# Changing a minibinder against pyruvate formate lyase activating enzyme

The starting design is a helical minibinder of 79 residues. It lays its fifth helix across the helices and loops of its target, pyruvate formate lyase activating enzyme from Promicromonosporaceae (possibly just one domain of the protein).

Target sequence: MPTRQSPPLRLAGFVPFSPVDRPGRLVATAFTQGCPWRCTYCHNPSLQEVRRPPGATWQEVLDHLGRRRGLLDGLVVSGGEPTLQPGLPDACRDVHDLGLEVGLHTGGAWPDRLARVLPHVDWVALDIKAPPRRYARVTGAGPSGAAAWRSLGLVLASGVDHEVRTTVDPTVHSREDVLAIGAWLTGAGVERWVLQEARPDGADPLWARRLRGRRLADVLRDDDLPGVERRVA

Starting design: MSEEEKLALRQLRFWRRNVAGKSLEEQKKIMKEKFSREELQSLVNLDSDSVQKVIDSDDDEDNEDDFFRLLFLVIRILR

Predicted complex (target, then binder):
Amino acid sequence: MPTRQSPPLRLAGFVPFSPVDRPGRLVATAFTQGCPWRCTYCHNPSLQEVRRPPGATWQEVLDHLGRRRGLLDGLVVSGGEPTLQPGLPDACRDVHDLGLEVGLHTGGAWPDRLARVLPHVDWVALDIKAPPRRYARVTGAGPSGAAAWRSLGLVLASGVDHEVRTTVDPTVHSREDVLAIGAWLTGAGVERWVLQEARPDGADPLWARRLRGRRLADVLRDDDLPGVERRVA
Amino acid sequence: MSEEEKLALRQLRFWRRNVAGKSLEEQKKIMKEKFSREELQSLVNLDSDSVQKVIDSDDDEDNEDDFFRLLFLVIRILR
């Protein structure tokens, strides 16, 4: 039997059944611990910490997947930022050894690591949060734009099945900002782009107050970006 | 700078001077005539430190945007 070359994924937890984390699939979703970014609208701030004790083990996830092979289509690895974890390629192989698919949710913070994991995933949801030069306003991190946009390039070059997602935060995004993201994504050749509404639940309380109940419809007109899916509430 | 980083910078300067603003089909044609497939693949293969060095090589505020416009053009050519 091959020796494992990296540590198991460090998980904050998992959801045993999700119909929403990969559209058109029923999956389990594992949430990795740790994220290099501090996004304004982060729905799970507790996942940002790197040194938090794990809430689940990788073996528990594999055991669940094994028992449910006839029901589940696979696993989605989400969380903070899964590419932070050196064990991600081995984890993808473990899931494939069960005959199941792997999806990945990523912000693209580590494009060199993403490049190494892409051959092992069946689907990617990549977050694009801003035009390249405006990224730090959303992520709180200096060179995050170059990282995220290079990660988009890697996803496109790989040919992996994917969607691009943008969470629209009225406290940092104007209408013009969102339209600019769309222009960039069209220029890059992205065909599946989804706009998501920033939600106050679970987020930083100060940010939630600054949101003042604003919705996606307060940023974009109904006729903006025809054909782009909007995921609200 | 590495040889790959110098090549990327040459590609970016050439693109900015001779290619930017033209139709997509014209841009593809000009870049394919000037650079080999291997030279174009070199741009896509840059690691993160190298990308940052190329982006930071010019104080022009548009340099980062231009780099990504070039990158996505090259990805379309190589597909």

From that helix, the binder's F68, F72 and I75 cover a surface that includes the target's W149, G153 and L156, while D62 and D65 form salt bridges with the target's R133. The binder's fourth helix meets the target's D112 and R150. Nothing here was made or measured, so every structure and binding outcome is a computed prediction.

## F68Q and R76H

This design changes F to Q at position 68 and R to H at position 76. F68 rests against the target's P132, A146, W149, R150 and W184, and R76 hydrogen bonds to the target backbone at T186 and G187. Is predicted binding lower or higher afterward?

Much lower. Q68 reaches only the tryptophans, and H76 keeps only the bond to G187. A polar amide probably replaces a broad aromatic ring poorly, but either change could be responsible.

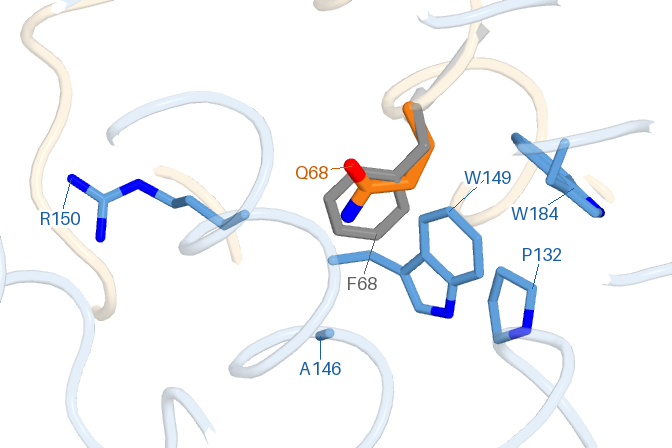
F68Q with the target's P132, A146, W149, R150 and W184; in these close-ups the old side chain is gray, the new one orange and the target blue. Here and below, any dashes link polar atoms that lie close in one sampled model; the description keeps to bonds found in a majority of the models.

## D65E

The binder's D65 lies against the target's R133 and W184 and forms a salt bridge with the arginine. With D to E at position 65, is the design predicted to bind more strongly than the running best, or more weakly?

Neither; it binds about equally in the model. E65 keeps the same partners, although the binder's E64 and F68 ease away from the target's P132. Either acid seems able to serve R133. The starting design remains the running best.

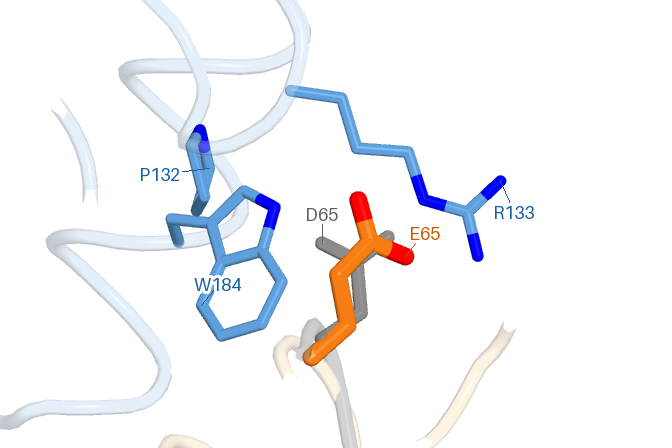
D65E with the target's P132, R133 and W184.

## S48D and D65E

Here S to D at position 48 accompanies D to E at position 65. S48 hydrogen bonds to the target's D112 and R150, and D65 meets its R133 and W184. Is the pair harmful or helpful to predicted binding?

Helpful, apparently. D48 fits against the target's P111 and D112, with hydrogen bonds involving the backbone, while E65 retains the salt bridge. The binder's F72 also reaches the target's W184. Since D65E alone made little difference, D48 is the likelier source of the gain; its closer fit may outweigh having like charges near D112. Both changes carry forward.

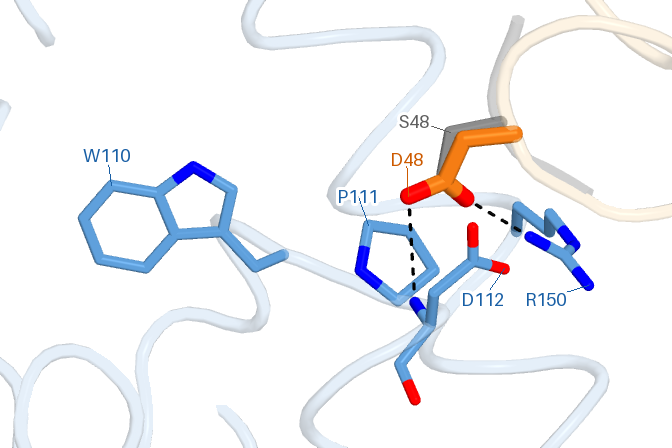
S48D with the target's W110, P111, D112 and R150.

## E65I and F68E

This design changes E to I at position 65 and F to E at position 68. E65 pairs with the target's R133, and F68 contacts its A146, W149, R150 and W184. What happens to predicted binding?

It likely drops sharply, and the model cannot place the binder with confidence. Isoleucine cannot form the salt bridge, and glutamate brings charge to a site that held a nonpolar ring. Both are plausible costs, and this design cannot separate them.

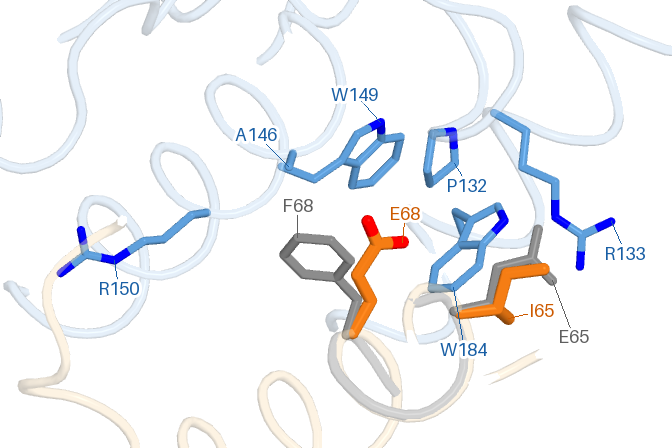
F68E and E65I, laid onto the earlier design's pose, with the target's P132, R133, A146, W149, R150 and W184.

## F72M

The binder's F72 sits among the target's W149, L152, G153, L156, W184 and A188. Is binding expected to be lower or higher after F to M at position 72?

Far lower. No reliable pose emerges, so the new contacts are unknown. Methionine is also hydrophobic, which suggests that this patch needs the breadth and rigidity of a ring as well.

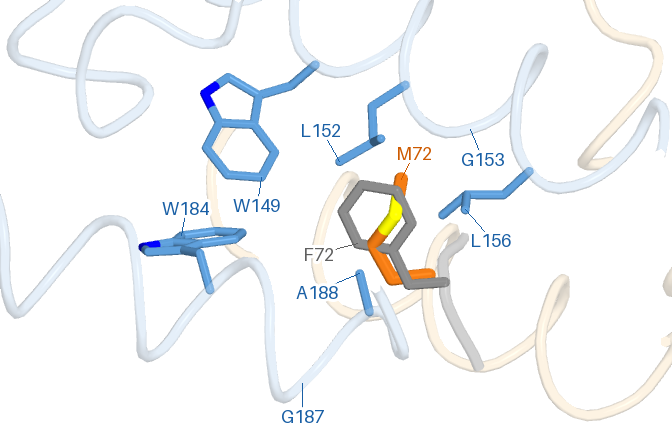
F72M with the target's W149, L152, G153, L156, W184 and A188.

## R69I

The binder's R69 leans on the target's W184. Does R to I at position 69 give a stronger or weaker predicted binder than the running best?

A much weaker one. I69 still touches W184, so the contacts alone do not explain the drop. Arginine may offer a cation–π attraction to the tryptophan, or suit a partly exposed site better.

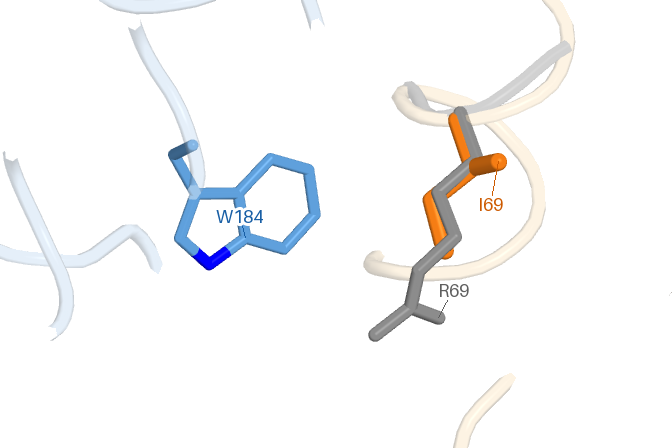
R69I with the target's W184.

## Q52R and F72V

The changes are Q to R at position 52, which only grazes the target's A146, and F to V at position 72, which covers the patch around its W149 and L156. Does the model find them harmful or helpful?

Very harmful, apparently, and the binder's placement becomes uncertain. Valine is probably too small for the patch, consistent with the methionine result, though R52 may also contribute.

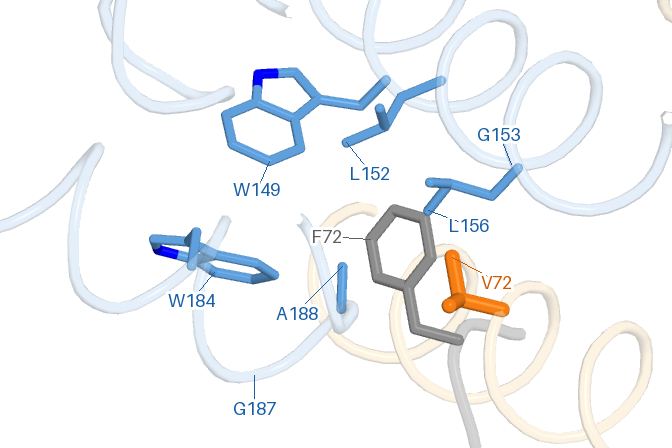
F72V with the target's W149, L152, G153, L156, W184 and A188.

## E65Q

The binder's E65 contacts the target's W184 and forms a salt bridge with its R133. What happens to predicted binding with E to Q at position 65?

It likely falls a long way. Q65 touches the same residues but loses the salt bridge, and the binder's F72 slips off W184. Glutamine has nearly the shape of glutamate, and aspartate serves about as well as glutamate here, so negative charge appears to be what matters.

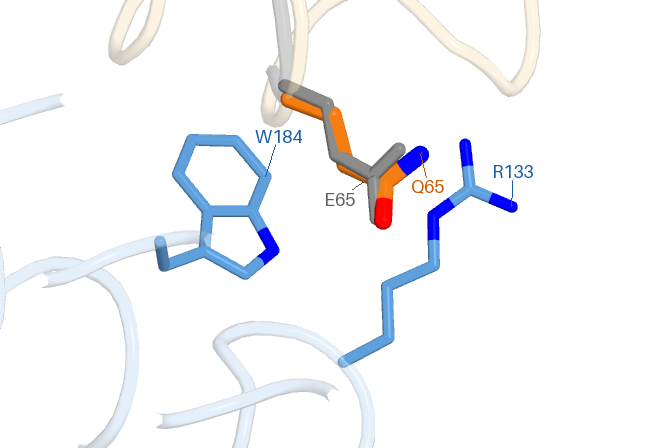
E65Q with the target's R133 and W184.

## R79V

The binder's last residue, R79, brushes the target's L156, A188 and G189. Is computed binding lower or higher after R to V at position 79?

Much lower. V79 only skims the target's A157, and the binder's F72 loses touch with W184. These small shifts do not readily account for so large a loss.

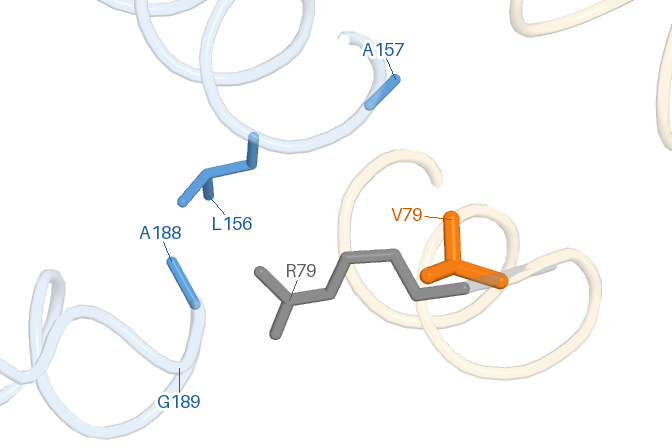
R79V with the target's L156, A157, A188 and G189.

## V44T and E64N

This design changes V to T at position 44 and E to N at position 64. V44 lightly touches the target's R150, L154 and A157, and E64 its A146. Which better describes the prediction: stronger than the running best, or weaker?

Weaker, by a wide margin. T44 has no lasting target contact, N64 just reaches the target's P132, and the binder's I75 leaves the target's L156. Threonine might disturb nonpolar packing, and asparagine tends to destabilize helices, but neither change is isolated.

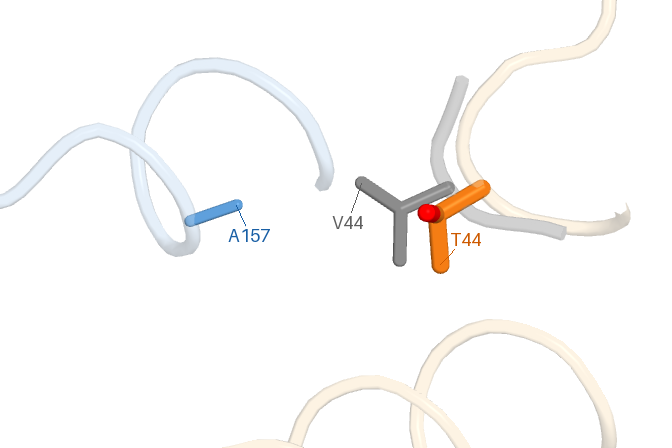
V44T with the target's A157.

## E61R

The binder's E61, in the loop before the fifth helix, makes glancing contact with the target's R133. Is E to R at position 61 predicted to be harmful or helpful?

Very harmful, apparently. The backbone of R61 hydrogen bonds to R133, while the binder's F72 loses contact with the target's W184. The charge reversal probably weakens the acidic cluster that attracts R133.

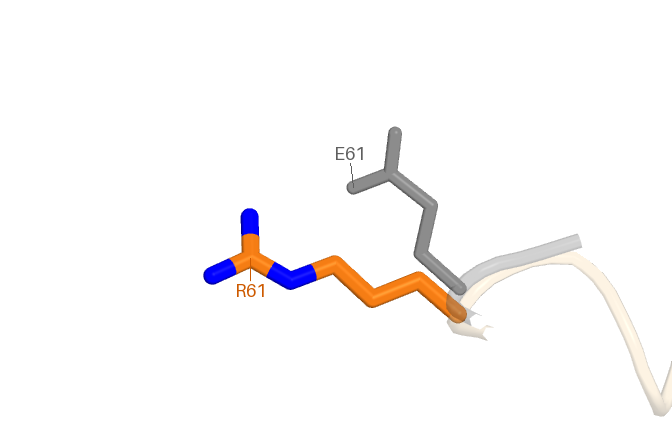
E61R, with no target residue close enough to be drawn.

## V44F and R76Y

Here V becomes F at position 44, and R becomes Y at position 76. V44 sits at the fringe of the target's R150, L154 and A157, while R76 bonds to the target backbone at T186 and G187. What happens to binding in the model?

It likely goes down steeply, with no dependable pose. Phenylalanine may crowd its neighbors, and tyrosine cannot reproduce arginine's array of hydrogen bond donors. The cost could come from either.

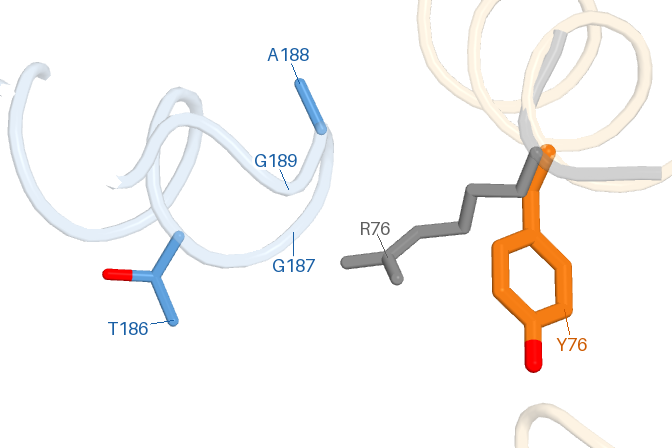
R76Y with the target's T186, G187, A188 and G189.

## L71F

The binder's L71 makes no consistent contact with the target. Is predicted binding lower or higher after L to F at position 71?

Higher. F71 settles against the target's R150 and G153. Glycine has no side chain, so it probably leaves room for a ring that extends beyond leucine's reach. The binder's F72 loses its W184 contact here too, suggesting that this loss does not explain the earlier drops. F71 joins the running best.

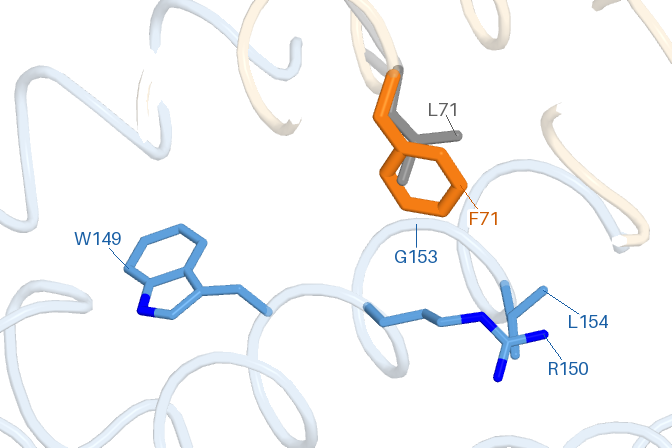
L71F with the target's W149, R150, G153 and L154.

## L70F

The binder's neighboring L70 also stays clear of the target. Does L to F at position 70 make a stronger or weaker predicted binder than the running best?

Neither; the two come out about level. F70 finds no target partner either, although the binder's R79 moves onto the target's L156. One step around the helix probably turns the ring away from the interface. L70 is kept.

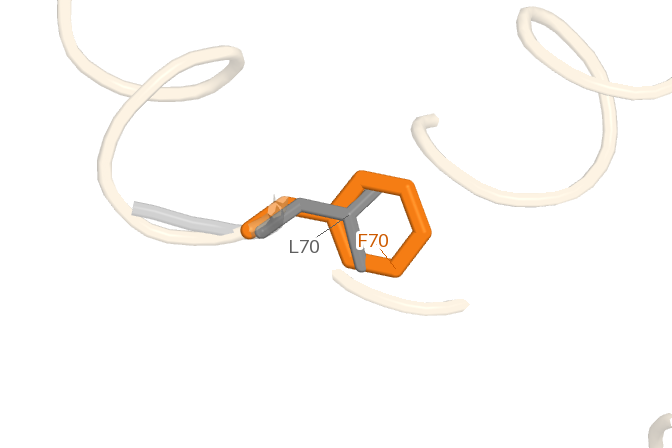
L70F, with no target residue close enough to be drawn.

## E64M

In the running best, E64 only brushes the target's P132 and A146. Is E to M at position 64 harmful or helpful to expected binding?

Helpful, apparently. M64 nestles against the target's P132, R133 and A146. Its long, flexible, nonpolar side chain probably suits proline, alanine and the arginine's hydrocarbon stem better than charged glutamate or short, polar asparagine does. The change is kept.

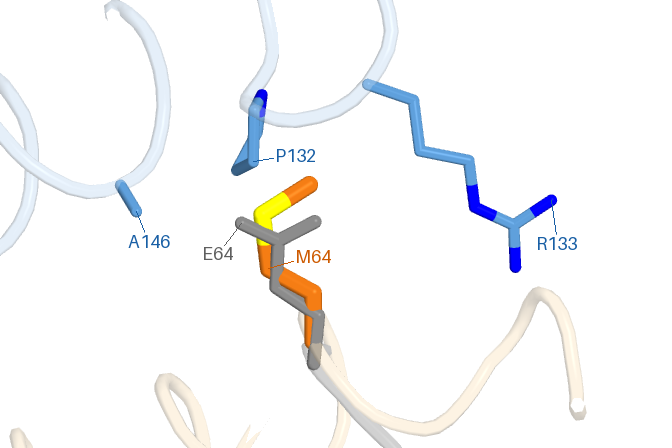
E64M with the target's P132, R133 and A146.

## The resulting design

The best design overall carries S48D, E64M, D65E and L71F. It is predicted to bind far better than the starting design, and its interface is modelled with confidence. In this model the binder's D48 also forms a salt bridge with the target's R150, and its E61 with R133.

Final sequence: MSEEEKLALRQLRFWRRNVAGKSLEEQKKIMKEKFSREELQSLVNLDDDSVQKVIDSDDDEDNMEDFFRLFFLVIRILR

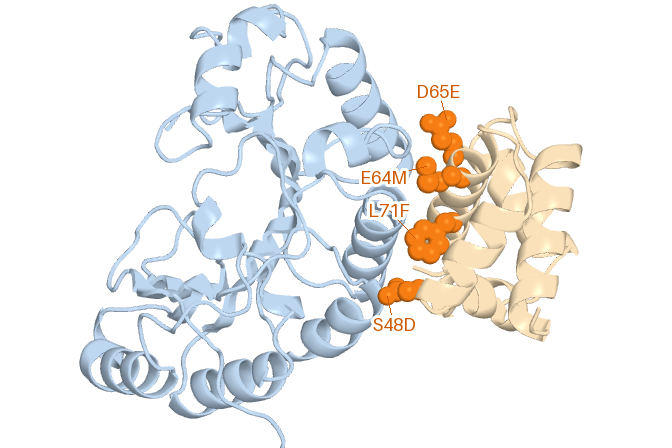
The whole final complex, with the target pale blue, the binder pale orange and the side chains that differ from the start as orange spheres.

## What this target wants

The predictions favor a nonpolar, aromatic face on the binder's fifth helix. F68 and F72 cover the surface around the target's W149, F71 extends it over R150 and G153, and M64 fills in beside P132 and A146.

Around that face, they favor acids at binder positions 61, 62 and 65 for the target's R133, with either D or E at 65. They also favor aspartate at binder position 48, near the target's P111 and R150, and keeping the binder's arginines at 69, 76 and 79. The evidence for F68 and R76 comes from paired changes and is less direct.

They disfavor replacing the ring at 72, neutralizing the charge at 65 or reversing it at 61. Added bulk that misses the target, as at 70, brings no clear predicted gain, and light contact, as at 79, does not mean that a residue is safe to replace.